The target is an SRPBCC family protein from Lactiplantibacillus.

Target sequence: MTTALFTNQVLTQATPATVRALLADPLNLPAWATAITTVKPTATGYVLQRSGSVFDQPEQLQVTVGADQVVYHSEGGQLGYEIVFTMTPLAERTAVQEEVSLTTTPPSWLPLPLVKPVMQRDFQRKLGQLATLAEEQPNDD

Starting minibinder sequence: MSLEEVKRKLREVLRNINPEVISASSAINLTIAAGKLRRILGSPEAAARVYDEVAREVLSPEELERLKRRLREEYPALFRYLFGNQ

A model of the two together, with the target as the first chain:
Amino acid sequence: MTTALFTNQVLTQATPATVRALLADPLNLPAWATAITTVKPTATGYVLQRSGSVFDQPEQLQVTVGADQVVYHSEGGQLGYEIVFTMTPLAERTAVQEEVSLTTTPPSWLPLPLVKPVMQRDFQRKLGQLATLAEEQPNDD
Amino acid sequence: MSLEEVKRKLREVLRNINPEVISASSAINLTIAAGKLRRILGSPEAAARVYDEVAREVLSPEELERLKRRLREEYPALFRYLFGNQ
Repeated sequence: MTTALFTNQVLTQATPATVRALLADPLNLPAWATAITTVKPTATGYVLQRSGSVFDQPEQLQVTVGADQVVYHSEGGQLGYEIVFTMTPLAERTAVQEEVSLTTTPPSWLPLPLVKPVMQRDFQRKLGQLATLAEEQPNDD
Repeated sequence: MSLEEVKRKLREVLRNINPEVISASSAINLTIAAGKLRRILGSPEAAARVYDEVAREVLSPEELERLKRRLREEYPALFRYLFGNQ
């Protein structure tokens, strides 16, 4: 069961394949989502560490890679969430959409409507950093 | 979790906060601390007072003013949850 939180979008000059390749490998996360300080592979996915993770909120990430989508499933933190990244070619650029949904019921003591705007702006900033990082990759067009 | 333990964890969150760029992780942790203080103290006003006292211990006056201004301007409802009606 999922509950949609928000959608963000960015344009990049990078190809859809370049963006997909960066997203498909979470070892790239610290380069564009810099609050993530370590990414460690596990048998079934990855374990993420974030700076300021004081209330013991380790994150487990699983990645599903499709032709024009990459899906992140995150569990173990205070919130379970899913991000669907969609890469759409637009003439000379790529539109990268991220659709963020909750996959768990948030704790009753966490007033989600108050945190959601901060989450959305933070995710938009990271999406912009992903777009920039993708443009810095070798061009395989 | 005791009052002193929540305050200790809040100090740690605040030591690592970037008042110019509030991450999702920081916002969640700040809110967890405030929520726990509200439960322990039984009053949003008392929780906000303790929250502000801890922030003054950890952040310089300039850093705290930047954080409060950023929250007040961009996230006013969250600001009120954390610091009360200042």

Nothing was measured in the laboratory: all structures and effects on binding are a model's predictions.

The first mutant changed alanine 24 to valine, in the binder's second helix, and was predicted to be deleterious. Ala24 lay against the target's Met119 and Asp122, with a backbone hydrogen bond to the latter. Valine kept these contacts and added the target's Phe123, so lost contacts were not the explanation; a branched side chain may fit this helical site poorly. The starting sequence remained the working design.

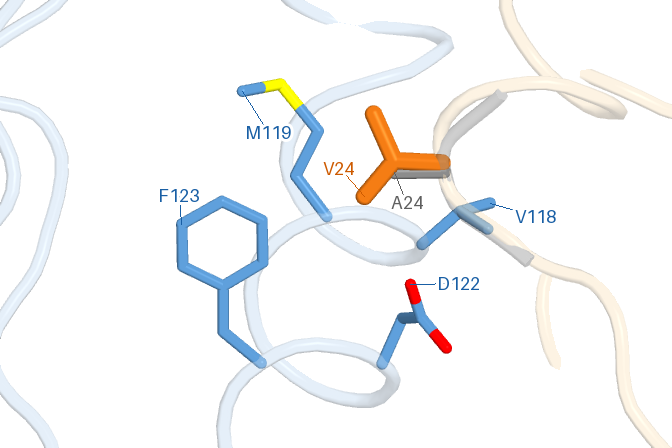
Alanine 24 to valine near target Met119, Asp122 and Phe123, with the old side chain gray, the new one orange and target residues blue. Only one of the repeated predictions is pictured each time, with dashes for its possible hydrogen bonds; the description keeps to bonds found in a majority of the models.

Combining isoleucine 22 to proline, asparagine 29 to threonine and tyrosine 75 to phenylalanine was predicted to be neutral. Pro22 loosened a loop contact with the target's Val118, while Thr29 gained a hydrogen bond to target Gln78 and Phe75 reached target Arg121. Gains and losses may have cancelled, and none of the three was kept.

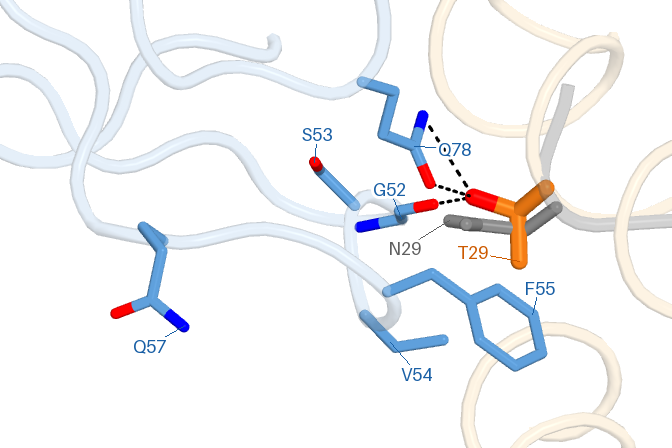
Asparagine 29 to threonine near target Gly52, Phe55 and Gln78.

Tyrosine 81 to phenylalanine, in the fifth helix, also had a neutral predicted effect and was set aside. Both rings rested on the target's Pro111 and Leu114, suggesting that the hydroxyl contributed little.

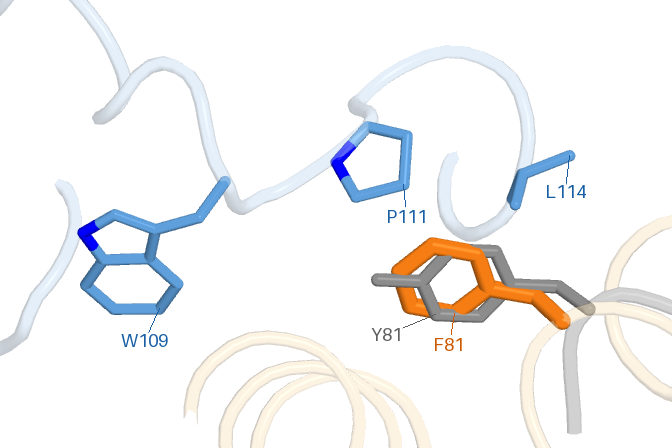
Tyrosine 81 to phenylalanine beside target Pro111 and Leu114.

A mutant carrying isoleucine 22 to alanine, alanine 24 to lysine and alanine 33 to glutamate was predicted to be strongly deleterious. Ala22 lost the target's Val118, Lys24 lost Met119 and the bond to Asp122, and Glu33 only grazed Phe55. Charges at two partly greasy sites were a plausible cause, though no single substitution could be blamed.

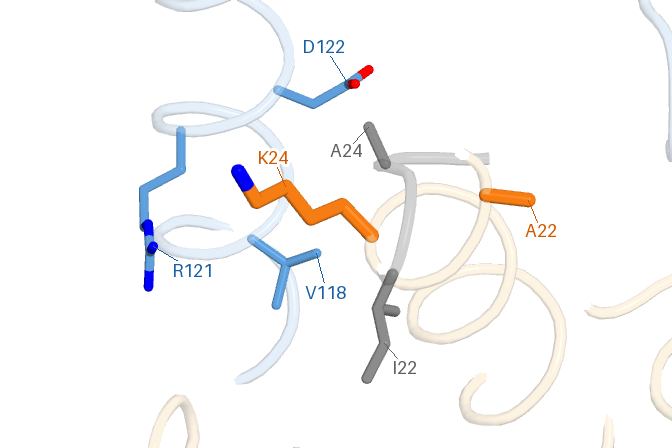
Alanine 24 to lysine and isoleucine 22 to alanine near target Val118 and Asp122, with the old binder superimposed on the new pose.

Changing tyrosine 81 to leucine was predicted to be strongly deleterious as well. Leucine still touched the target's Leu114 but not Pro111, and the binder's Ala24 lost its bond to target Asp122. Since phenylalanine had been tolerated, a broad aromatic ring probably helped seat the binder.

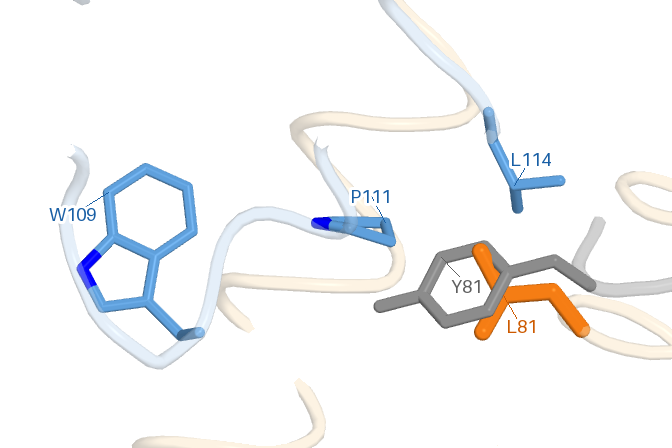
Tyrosine 81 to leucine near target Pro111 and Leu114.

Isoleucine 32 to arginine, in the second helix, was predicted to be beneficial and became the working design. Isoleucine had contacted the target's Phe55, Gln78 and Trp109. Arginine stayed against both rings while adding a hydrogen bond to the Phe55 backbone and a salt bridge to target Asp56. Its long stalk and charged tip seemed suited to a site mixing aromatic and polar groups.

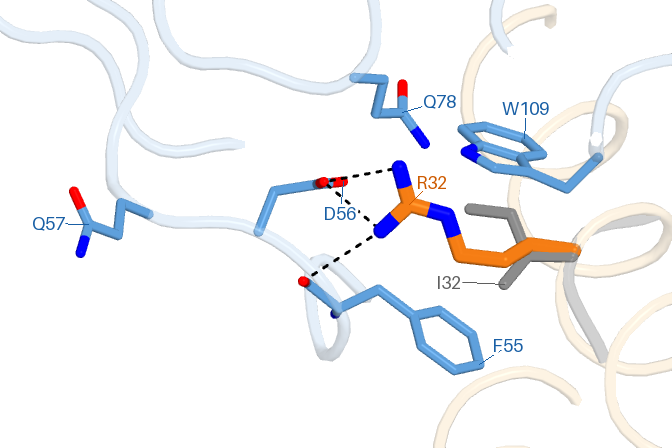
Isoleucine 32 to arginine among target Phe55, Asp56 and Trp109.

The next mutant joined isoleucine 22 to tryptophan, isoleucine 28 to asparagine and alanine 77 to isoleucine, and the prediction was strongly deleterious. Trp22 found no stable partner. Asn28 hydrogen-bonded to the target's Gln78 but gave up isoleucine's contacts with Leu79, Trp109 and Leu110. These hydrophobic losses may have outweighed Ile77's closer contact with target Leu114.

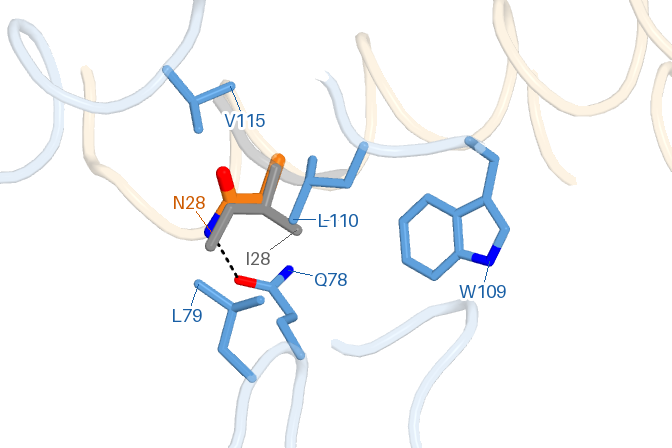
Isoleucine 28 to asparagine near target Gln78, Leu79, Trp109 and Leu110.

Valine 21 to glutamate, in the loop before the second helix, was predicted to be neutral and was not adopted. Both side chains lay along the target's Arg125, and glutamate added a salt bridge. Exposed ion pairs often yield little, because water competes for both charges.

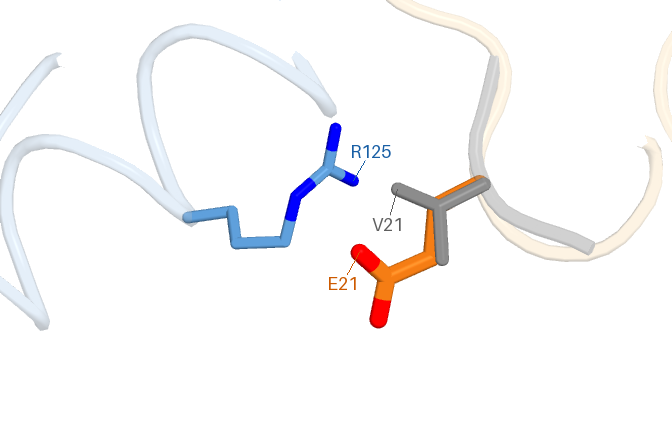
Valine 21 to glutamate beside target Arg125.

Together, valine 21 to glutamate, serine 23 to glutamate and threonine 31 to valine were predicted to be beneficial, and all three entered the working design. Glu21 touched the target's Arg125 without a salt bridge. Where serine had made only glancing contacts, Glu23 reached target Ala35 and paired with Lys126, despite the like charge of nearby Asp122. Val31 kept threonine's contacts with target Pro111 and Val115, offering these nonpolar neighbors a methyl instead of a hydroxyl. As Glu21 alone had been neutral, the gain probably involved one or both of the others.

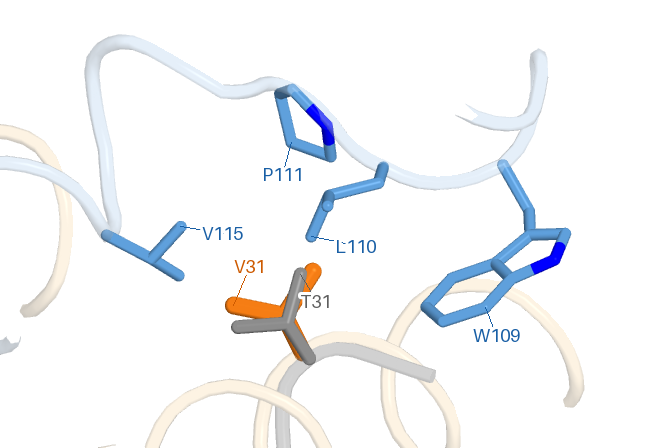
Threonine 31 to valine beside target Pro111 and Val115.

For glutamate 23 to tryptophan the prediction was neutral, so glutamate stayed. Tryptophan exchanged the salt bridge to the target's Lys126 for contact with Ser51 and Asp122, and still touched Ala35. Extra surface and relief of charge repulsion may have compensated for the lost pair.

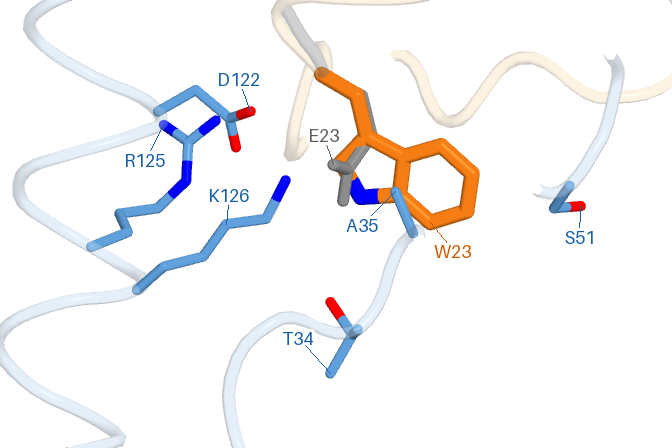
Glutamate 23 to tryptophan near target Ala35, Ser51, Asp122 and Lys126.

Glutamate 23 to aspartate, arginine 32 to tyrosine and alanine 77 to methionine made a mutant predicted to be deleterious. The shorter Asp23 lost the bridge to the target's Lys126 and scarcely reached Ala35. Tyr32 touched target Phe55 and Trp109 as arginine had, but without its charge, and Met77 met target Leu114. Their separate effects could not be resolved.

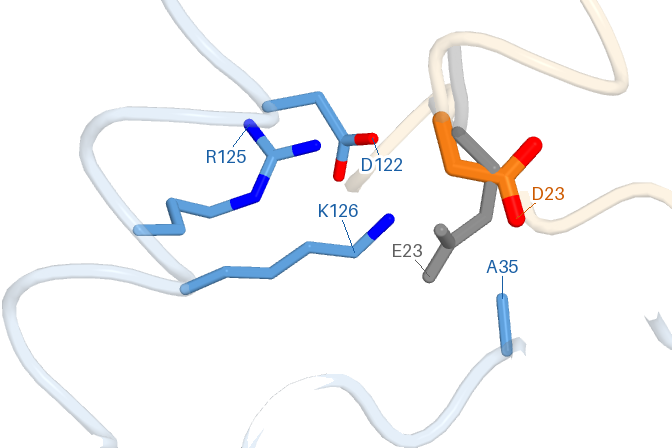
Glutamate 23 to aspartate near target Ala35, Asp122 and Lys126.

Alanine 27 to aspartate, in the second helix, was predicted to be strongly deleterious. Alanine had sat against the target's Val118, and aspartate touched Val115 too. Pressing a carboxylate against two valines likely stripped it of water without supplying a polar partner.

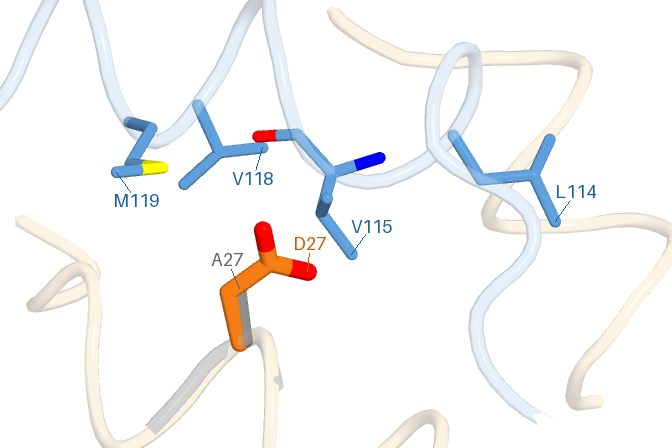
Alanine 27 to aspartate against target Val115 and Val118.

Farther along that helix, alanine 33 to leucine was predicted to be beneficial and joined the working design. Both residues contacted the target's Phe55, but leucine presumably covered more of the ring. Nearby, the binder's Asn29 gained contact with target Val54, and Arg32 gained a hydrogen bond to target Gln78.

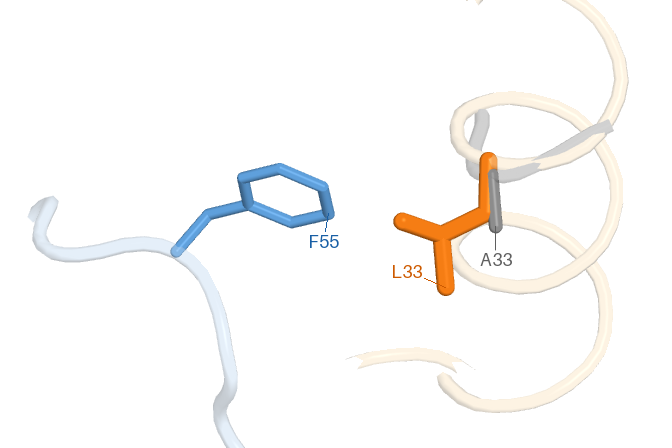
Alanine 33 to leucine against target Phe55.

Reverting arginine 32 to isoleucine was predicted to be deleterious. Isoleucine maintained contact with the target's Phe55 and Trp109 but could not hydrogen-bond to Gln78. Arginine had now been preferred in two backgrounds with different polar partners, suggesting that its reach and bonding ability mattered more than one particular salt bridge.

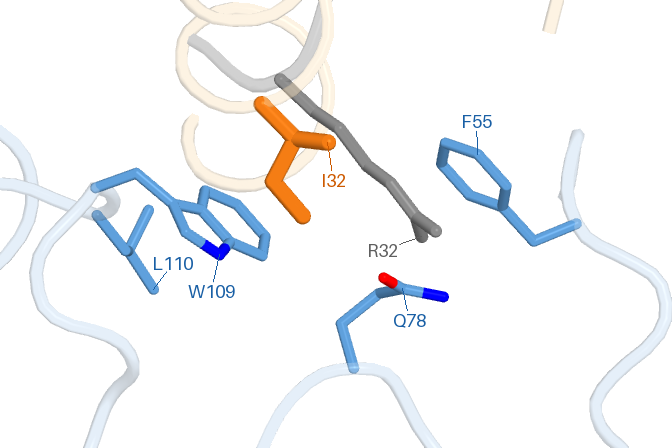
Arginine 32 to isoleucine among target Phe55, Gln78 and Trp109.

A neutral effect was predicted for lysine 36 to isoleucine, also in the second helix, and lysine was retained. Either residue touched the target's Phe55, which suggested that lysine contributed through its carbon chain rather than its charge.

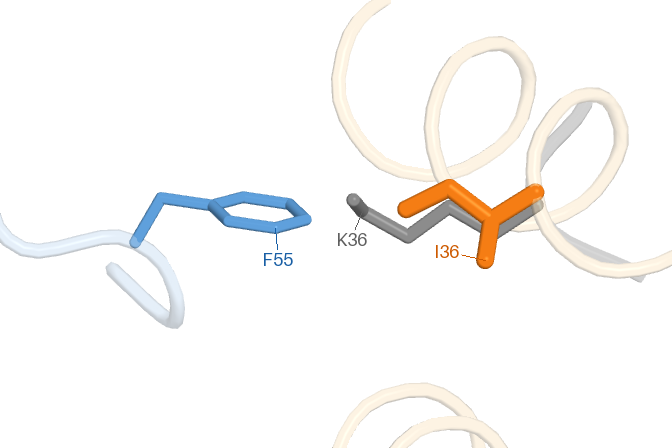
Lysine 36 to isoleucine beside target Phe55.

The combination of lysine 9 to asparagine, arginine 32 to threonine and tyrosine 75 to tryptophan was predicted to be deleterious. In the first helix, Asn9 lost lysine's hydrogen bond to the target's Val54 backbone and its contact with Phe55. Thr32 kept target Trp109 but lost Phe55 and Gln78. Trp75 covered target Pro117, Val118 and Arg121 but lacked tyrosine's hydrogen bond to Arg121. Any of these losses could have contributed.

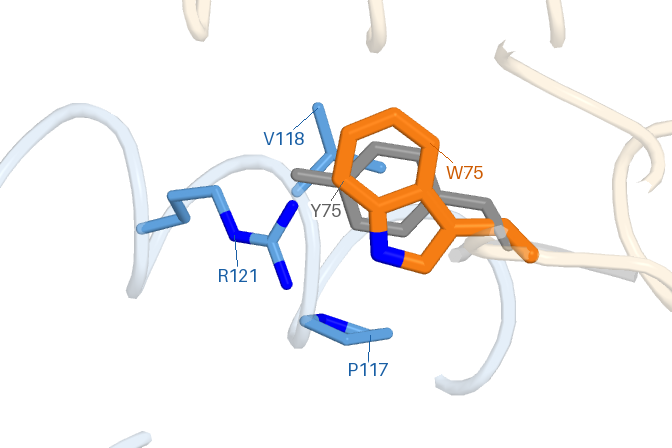
Tyrosine 75 to tryptophan near target Pro117, Val118 and Arg121.

The best design overall carried Glu21, Glu23, Val31, Arg32 and Leu33, and was predicted, with a confidently modelled interface, to be a large improvement on the start.

Its sequence was: MSLEEVKRKLREVLRNINPEEIEASSAINLVRLAGKLRRILGSPEAAARVYDEVAREVLSPEELERLKRRLREEYPALFRYLFGNQ

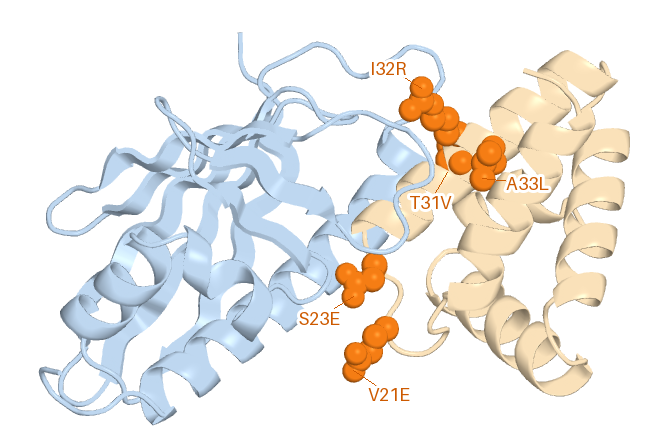
The final complex, with the target pale blue, the binder pale orange and side chains that differ from the start as orange spheres.

The predictions favored a binder whose second helix carried most of the interface. Around the target's Phe55 and Trp109, they favored leucine at binder position 33 and arginine at 32, whose long chain could touch both rings and still make polar bonds. Against target Val118 and Met119, alanine was preferred at 24 and 27. Nonpolar side chains at 22, 28 and 31 matched the surface running from target Trp109 to Val118, although these were tested only in combinations. Position 81, beside target Leu114, favored an aromatic ring.

The edges were more permissive: position 21 accepted valine or glutamate, 23 glutamate or tryptophan, and 36 lysine or isoleucine. The predictions argued against a charge at 27, a branched residue at 24, leucine at 81 and isoleucine at 32, and against assuming that an extra contact or exposed salt bridge would by itself improve a design.